A phenylalanine juts from a helix of ribosomal protein uL29 from Roseiflexus castenholzii, flanked by a tyrosine one turn back and another phenylalanine one turn ahead. This aromatic strip is part of the target site for a series of variants of a 123-residue nanobody. All structures and binding outcomes here are computed, and none has been measured.

The target sequence: MKADELRKLDNEQLRAKLKDCYEELFNLRFQQVMGKLTATGRPRMVRRDIARIKTILRERELGIES

The starting nanobody: EVQLVESGGGVVQPGGSLRLSCAASGFSISDANMYWYRQAAGIERELIASISLSGITLYVDSVKGRFTISRDNSENTMYLQMNSLRAEDTGLYYCTAGVFSVYWPGDPDKDYWGQGTLVTVSS

The predicted pose of the binder on its target:
């Protein structure tokens, strides 16, 4: 998900999306263990989204979102 | 400080049961994806059971139907009920947690690990 799309979300929506990302990493870890993970780039994309969401939330807490 | 302490391991006959505990401190288990791994001698740790922060449980085929993962948020403790134990279930059992935190800048893949509890199923 692009950073500009994430910045349109309020903090409650960002926290919900963050939880969804963690749930997806949970499922991907299990899929990988079972040898069923076909989208091998997906875990990296999910981790990137987590980092973006945390950055936006931290910027808003500090009052520096551009 | 995050800490996980496994307990409940022991020696049991084949077909027997054990209940393992994973007591957590420093975070709420309702804010974590939590996992059970086991390690037999000379083998790398293997994931066997998991419970997501939303409460979804997943099991590998070798334990499905015999092991049940659960948690008690009021005791901040995760459990693994192991039934119909077999010799191949022998090993060190570890609990892990991937803690959800909005404020931690750390790696989302960082897991916290306990020291393990030994389960021996003598044949």
């Amino acid at each position: 998900m692009k950073a500009d799309e994430l910045r349109k979300l309020d903090n409650e929506q960002l926290r919900a999306k963050l939880k969804d990302c963690y749930e997806e990493l949970f499922n991907l870890r299990f899929q990988q263990v079972m040898g069923k993970l076909t989208a091998t780039g997906r875990p990296r994309m999910v981790r990137r989204d987590i980092a973006r969401i945390k950055t936006i939330l931290r910027e808003r807490e500090l009052g520096i979102e551009s | 400080e995050v800490q996980l302490v496994e307990s409940g391991g022991g020696v049991v006959q084949p077909g027997g049961s054990l209940r393992l505990s994973c007591a957590a401190s420093g975070f709420s288990i309702s804010d974590a994806n939590m996992y059970w791994y086991r390690q037999a001698a000379g083998i790398e740790r293997e994931l066997i059971a998991s419970i997501s922060l939303s409460g979804i449980t997943l099991y590998v085929d070798s334990v499905k139907g015999r092991f049940t993962i659960s948690r008690d948020n009021s005791e901040n403790t995760m459990y693994l009920q192991m039934n119909s134990l077999r010799a191949e279930d022998t090993g060190l059992y570890y609990c892990t947690a991937g803690v959800f935190s909005v404020y931690w800048p750390g790696d989302p893949d960082k897991d916290y690990w306990g020291q393990g509890t030994l389960v021996t199923v003598s044949s």

Numbering runs sequentially along each chain, without an antibody scheme. The binder meets the target with its three variable loops, CDR1, CDR2 and CDR3, and with part of its framework.

## Trial 1: N33Y/S54N

The binder's N33, in CDR1, hydrogen-bonds to the backbone of target Y22 and rests against F26. In CDR2, S54 hydrogen-bonds to target E23. Does N33Y/S54N hurt binding?

Yes, predicted binding suffers. The variant has no reliable placement on the target, so its contacts cannot be read. Either mutation could disrupt a hydrogen bond, and this trial cannot separate them.

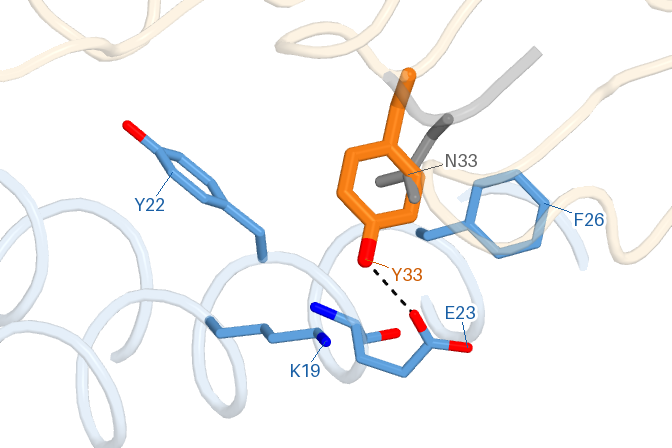
N33Y beside target K19, Y22, E23 and F26, with the old side chain gray, the new one orange and target residues blue. Dashes in these pictures mark polar contacts in a single prediction; a bond that most other predictions lack is treated as absent in the text.

## Trial 2: N33I/S50W

Like N33, the binder's S50 in CDR2 lies against target F26. Is binding preserved with N33I/S50W?

No, it is predicted to fall sharply, and no dependable bound structure emerges. Isoleucine cannot make asparagine's side-chain hydrogen bond, and tryptophan may crowd F26, but the blame cannot be divided.

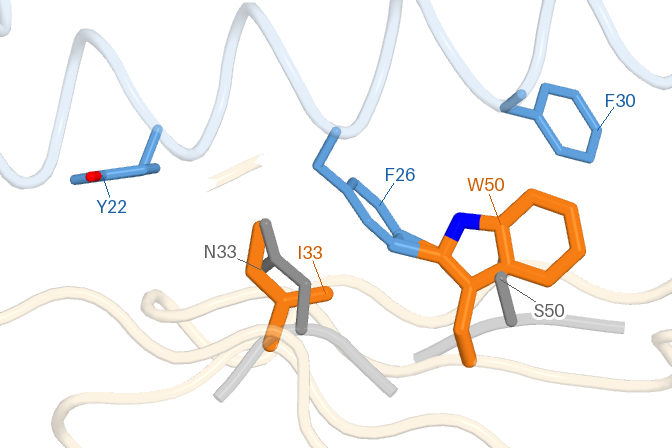
N33I and S50W with target Y22, F26 and F30.

## Trial 3: N33V

N33V alone replaces the amide that reaches target Y22's backbone with a small, nonpolar branch. Is binding tightened or loosened?

Loosened, by the look of the prediction. The pose is again uncertain, but since valine is close to asparagine in size, the missing hydrogen bond is a likelier cause than bulk.

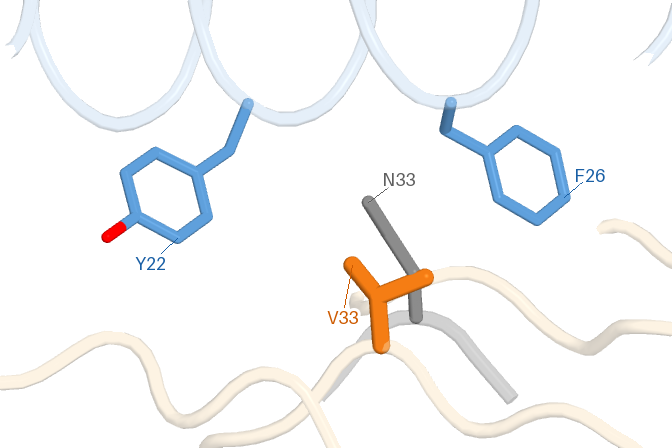
N33V with target Y22 and F26.

## Trial 4: P108E

P108, in the binder's CDR3, sits against target R47 and I50. Is P108E a favorable change?

It is predicted to be neutral, so the starting design stays. The glutamate only grazes target Y22 and K54. Its charge might suit this basic neighborhood, but it forms no steady salt bridge, and proline's packing appears dispensable.

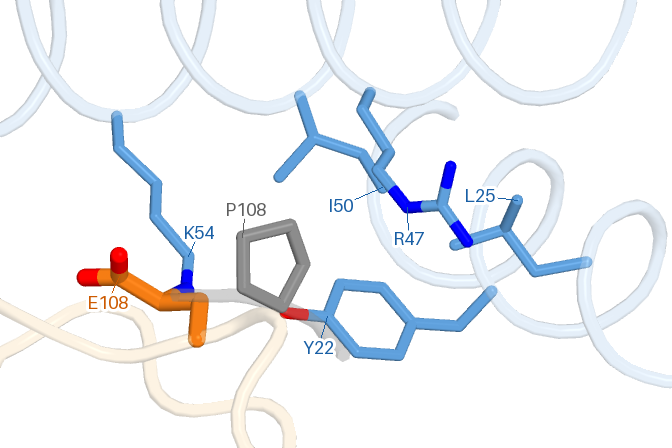
P108E among target Y22, L25, R47, I50 and K54.

## Trial 5: F100V/V102I

In CDR3, F100 touches target L18, K19 and Y22, while V102 touches target R15 and L57. True or false: does F100V/V102I bind less tightly than the best design so far?

False: it is predicted to bind more tightly, and both mutations are carried forward. V100 keeps target L18 and Y22, and I102 keeps target L57. The branched side chains may fit these hydrophobic spots more comfortably, but the contacts do not explain the gain, and neither mutation can claim it alone.

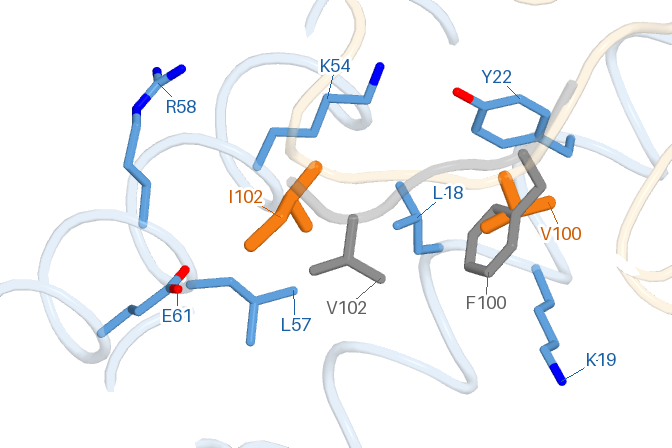
F100V and V102I with target L18, K19, Y22, K54, L57, R58 and E61.

## Trial 6: G98F

G98, near the start of CDR3, has no side chain and scarcely reaches target Y22. Does G98F hurt binding?

No, it actually helps in the prediction, and it joins the best design so far. The new ring lies against target Y22 and L25, probably covering hydrophobic surface that glycine leaves open. Elsewhere, binder L53 gains contact with target E23, while framework residues L47 and V60 let go of target F30 and M34, respectively.

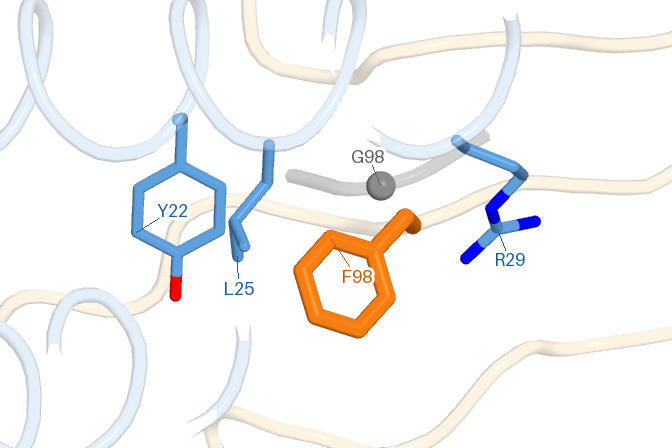
G98F with target Y22, L25 and R29.

## Trial 7: K110Y

The binder's K110, in CDR3, makes no lasting contact with the target. Is binding preserved with K110Y?

Yes, predicted binding is essentially preserved, and the mutation is not kept. Although a few contacts shift elsewhere, tyrosine does not engage the target either, which probably explains the indifference.

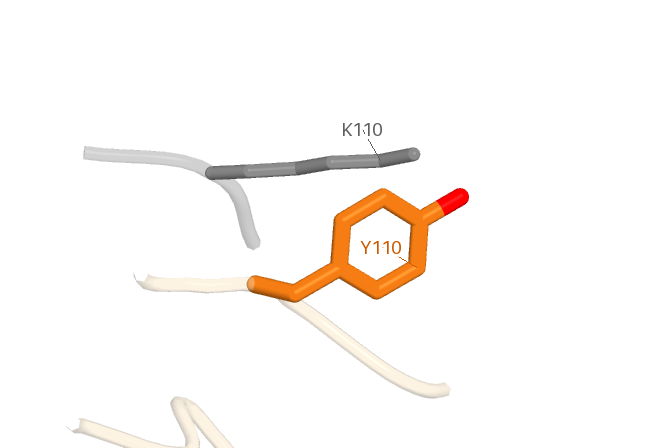
K110Y, with no target residue near enough to draw.

## Trial 8: Y35E

Y35, in CDR1, leans on target F26 and R29. With Y35E, is binding tightened or loosened?

Seemingly neither, according to the calculation, so Y35 stays. The glutamate finds no steady partner, and binder Y37 loses its hydrogen bond to target R29. Binder F98 shifts from target Y22 to R29, and the framework regains contacts with target F30 and M34, which may compensate.

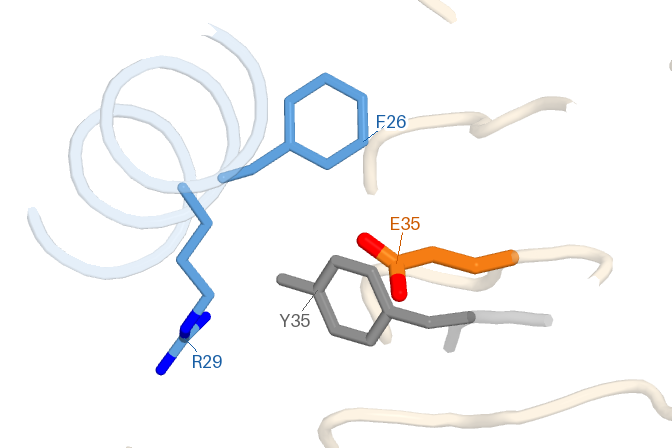
Y35E with target F26 and R29.

## Trial 9: L53N

L53, in CDR2, nestles against target K19, Y22 and E23. Would L53N be favorable?

No, it is predicted to be strongly unfavorable. Asparagine holds no stable contact, and hydrogen bonds vanish between binder N33 and target Y22, binder S52 and target E23, and binder Y37 and target R29. Leucine's nonpolar packing may keep those polar groups aligned with their partners.

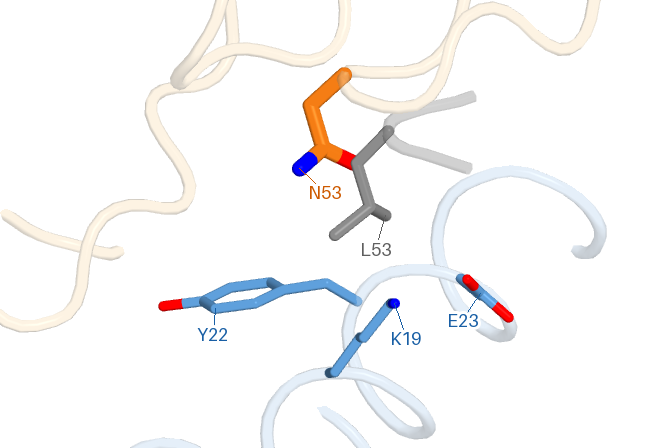
L53N with target K19, Y22 and E23.

## Trial 10: V99Y

V99, in CDR3, only brushes target Y22. Is it true that V99Y binds less tightly than the best design so far?

True, its predicted binding is weaker. Tyrosine also just brushes Y22, and binder L53 loses touch with target E23. The contacts explain little, though a larger residue might disturb the loop's shape.

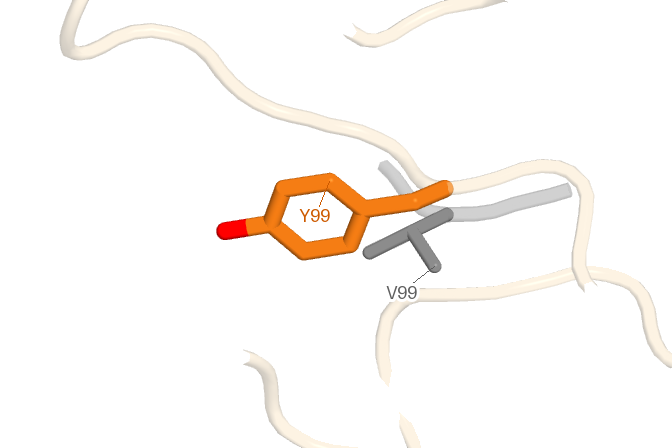
V99Y, with no target residue close enough to show.

## Trial 11: V99F

V99F gives the same binder position, on the fringe of target Y22, a ring without the hydroxyl. Does it hurt binding?

Yes, predicted binding suffers badly. Phenylalanine hardly reaches Y22. Binder V100 gains a backbone hydrogen bond to that residue, while binder Y37 loses its bond to target R29. With both rings faring poorly, size or shape seems a likelier problem than the hydroxyl.

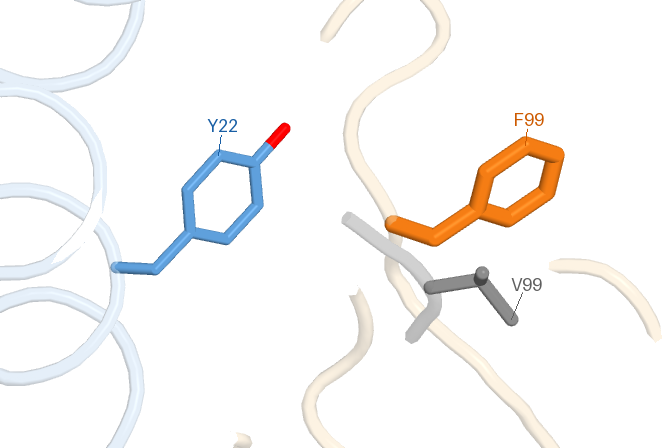
V99F with target Y22.

## Trial 12: D111Q

D111, late in CDR3, forms a salt bridge with target R29. Is binding preserved with D111Q?

Preserved and improved, the prediction says, so the mutation is carried forward. Glutamine has no steady target contact. Binder L47 regains target F30, while binder L53 and F98 lose target E23 and L25, respectively. None of this clearly explains the gain. Perhaps the salt bridge does not repay the cost of stripping water from aspartate.

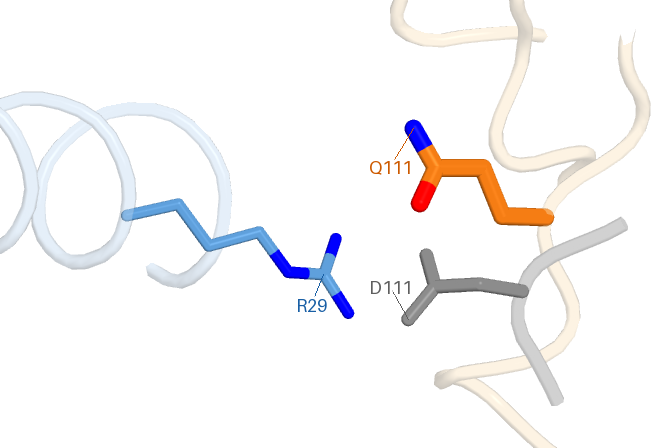
D111Q with target R29.

## Trial 13: S52R

S52, in CDR2, hydrogen-bonds to target E23 and sits against F26. Does S52R tighten binding or loosen it?

It loosens it greatly, judging by the prediction, and leaves no trustworthy pose. Arginine could in principle pair with E23, but it is probably too large for the space serine occupies.

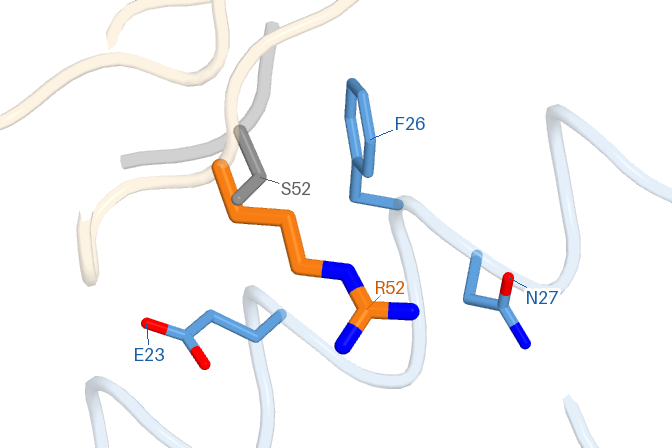
S52R with target E23, F26 and N27.

## Trial 14: W104N

W104, in CDR3, lies across target K54, T55 and R58 and hydrogen-bonds to T55. Is W104N a favorable change?

It is computed to be neither favorable nor harmful, and W104 stays. Asparagine makes no lasting contact, and binder S101 loses its backbone hydrogen bond to target K54. The contacts do not explain why these losses cost so little.

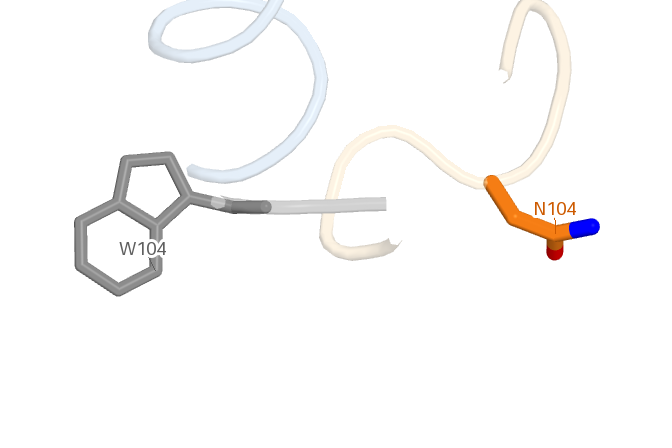
W104N, with the old binder laid onto the new pose and no target residue near enough to draw.

## Trial 15: L58Y/V99L

The binder's L58, in CDR2, touches target F26 and F30, while its V99 skims target Y22. True or false: does L58Y/V99L weaken binding?

True, and by a large predicted margin. Y58 keeps both phenylalanine contacts and adds a hydrogen bond to target N27, and binder S101 gains one to target K54. But L99 has no steady contact, binder N33 loses its bond to target Y22, and binder L53 leaves target K19 and Y22. The earlier results at position 99 make V99L a suspect, though neither mutation is tested alone.

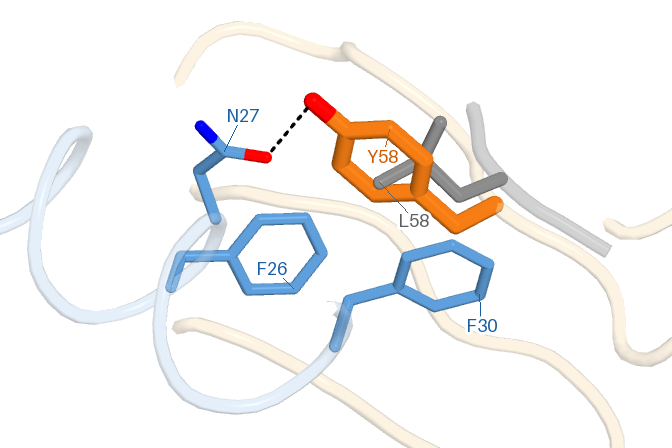
L58Y with target F26, N27 and F30.

## Trial 16: L53Y

In the best design so far, binder L53 rests on target K19 and Y22. Does L53Y hurt binding?

Yes, predicted binding drops steeply. Tyrosine touches target K19 and E23 and hydrogen-bonds to the K19 backbone, but gives up Y22. Asparagine also loses that contact, suggesting that leucine's fit against Y22 matters more than an added hydrogen bond.

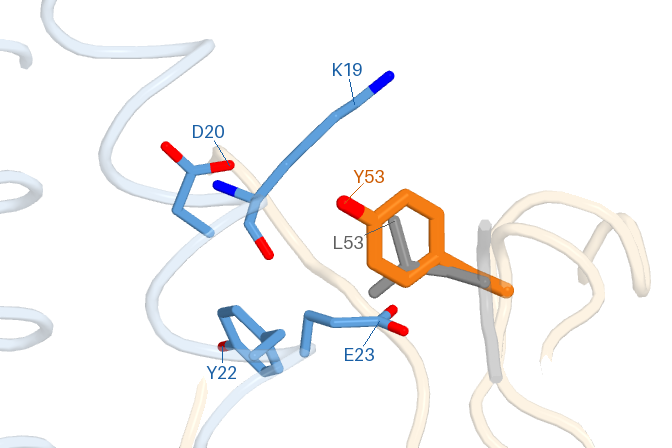
L53Y with target K19, D20, Y22 and E23.

## Trial 17: N33H

Binder N33 still bonds to the backbone of target Y22 and touches F26. Is binding preserved with N33H?

No, it is predicted to be greatly reduced. Histidine touches both residues but lacks the hydrogen bond. Binder L53 also loses target K19 and Y22, and binder S101 its backbone bond to target K54. Polarity alone seems insufficient here, where asparagine's particular reach and geometry probably count.

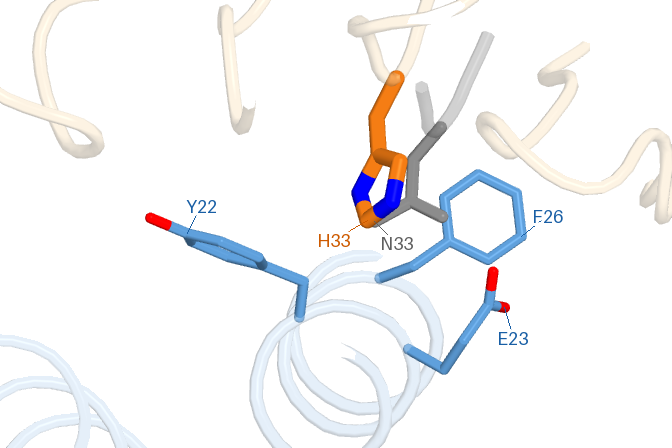
N33H with target Y22, E23 and F26.

## What this target wants

The best design overall comes from trial 12 and carries G98F/F100V/V102I/D111Q. It is predicted to bind far better than the start, with a confidently modeled interface.

Its sequence: EVQLVESGGGVVQPGGSLRLSCAASGFSISDANMYWYRQAAGIERELIASISLSGITLYVDSVKGRFTISRDNSENTMYLQMNSLRAEDTGLYYCTAFVVSIYWPGDPDKQYWGQGTLVTVSS

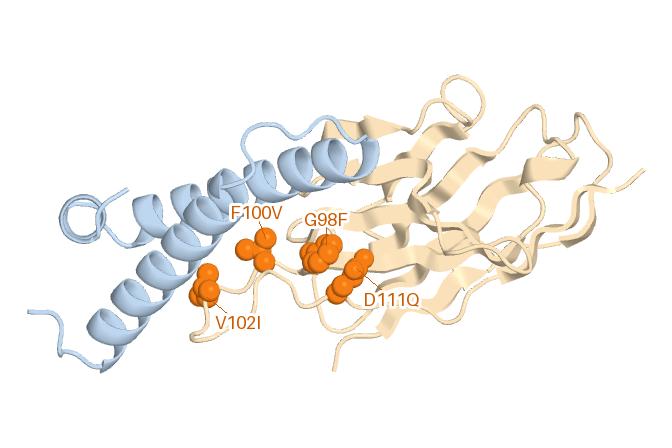
The whole final complex, with the target pale blue, the binder pale orange and side chains that differ from the start as orange spheres.

The predictions favor a close fit around target Y22, E23 and F26. On the binder, that means asparagine at 33 to reach the Y22 backbone, a small serine at 52 to bond with E23, and leucine at 53 against K19 and Y22. Binder S54 also bonds to E23, while binder S50, L58 and L47 cover the target's F26 and F30, though none of these is tested alone.

In CDR3, the predictions favor an aromatic ring at 98, which ends up against target R29, valine kept at 99, and valine and isoleucine as a pair at 100 and 102, both near target L18. Neutral glutamine is preferred to aspartate at 111, and binder D109 supplies salt bridges to target R29 and R47 in the final complex. Binder positions 35, 104, 108 and 110 each tolerate the one replacement tried, without gain.

The changes to avoid, on these predictions, are replacing N33 or L53 and enlarging residue 52 or 99. A new hydrogen bond is a poor trade when it comes with a looser modeled fit around target Y22.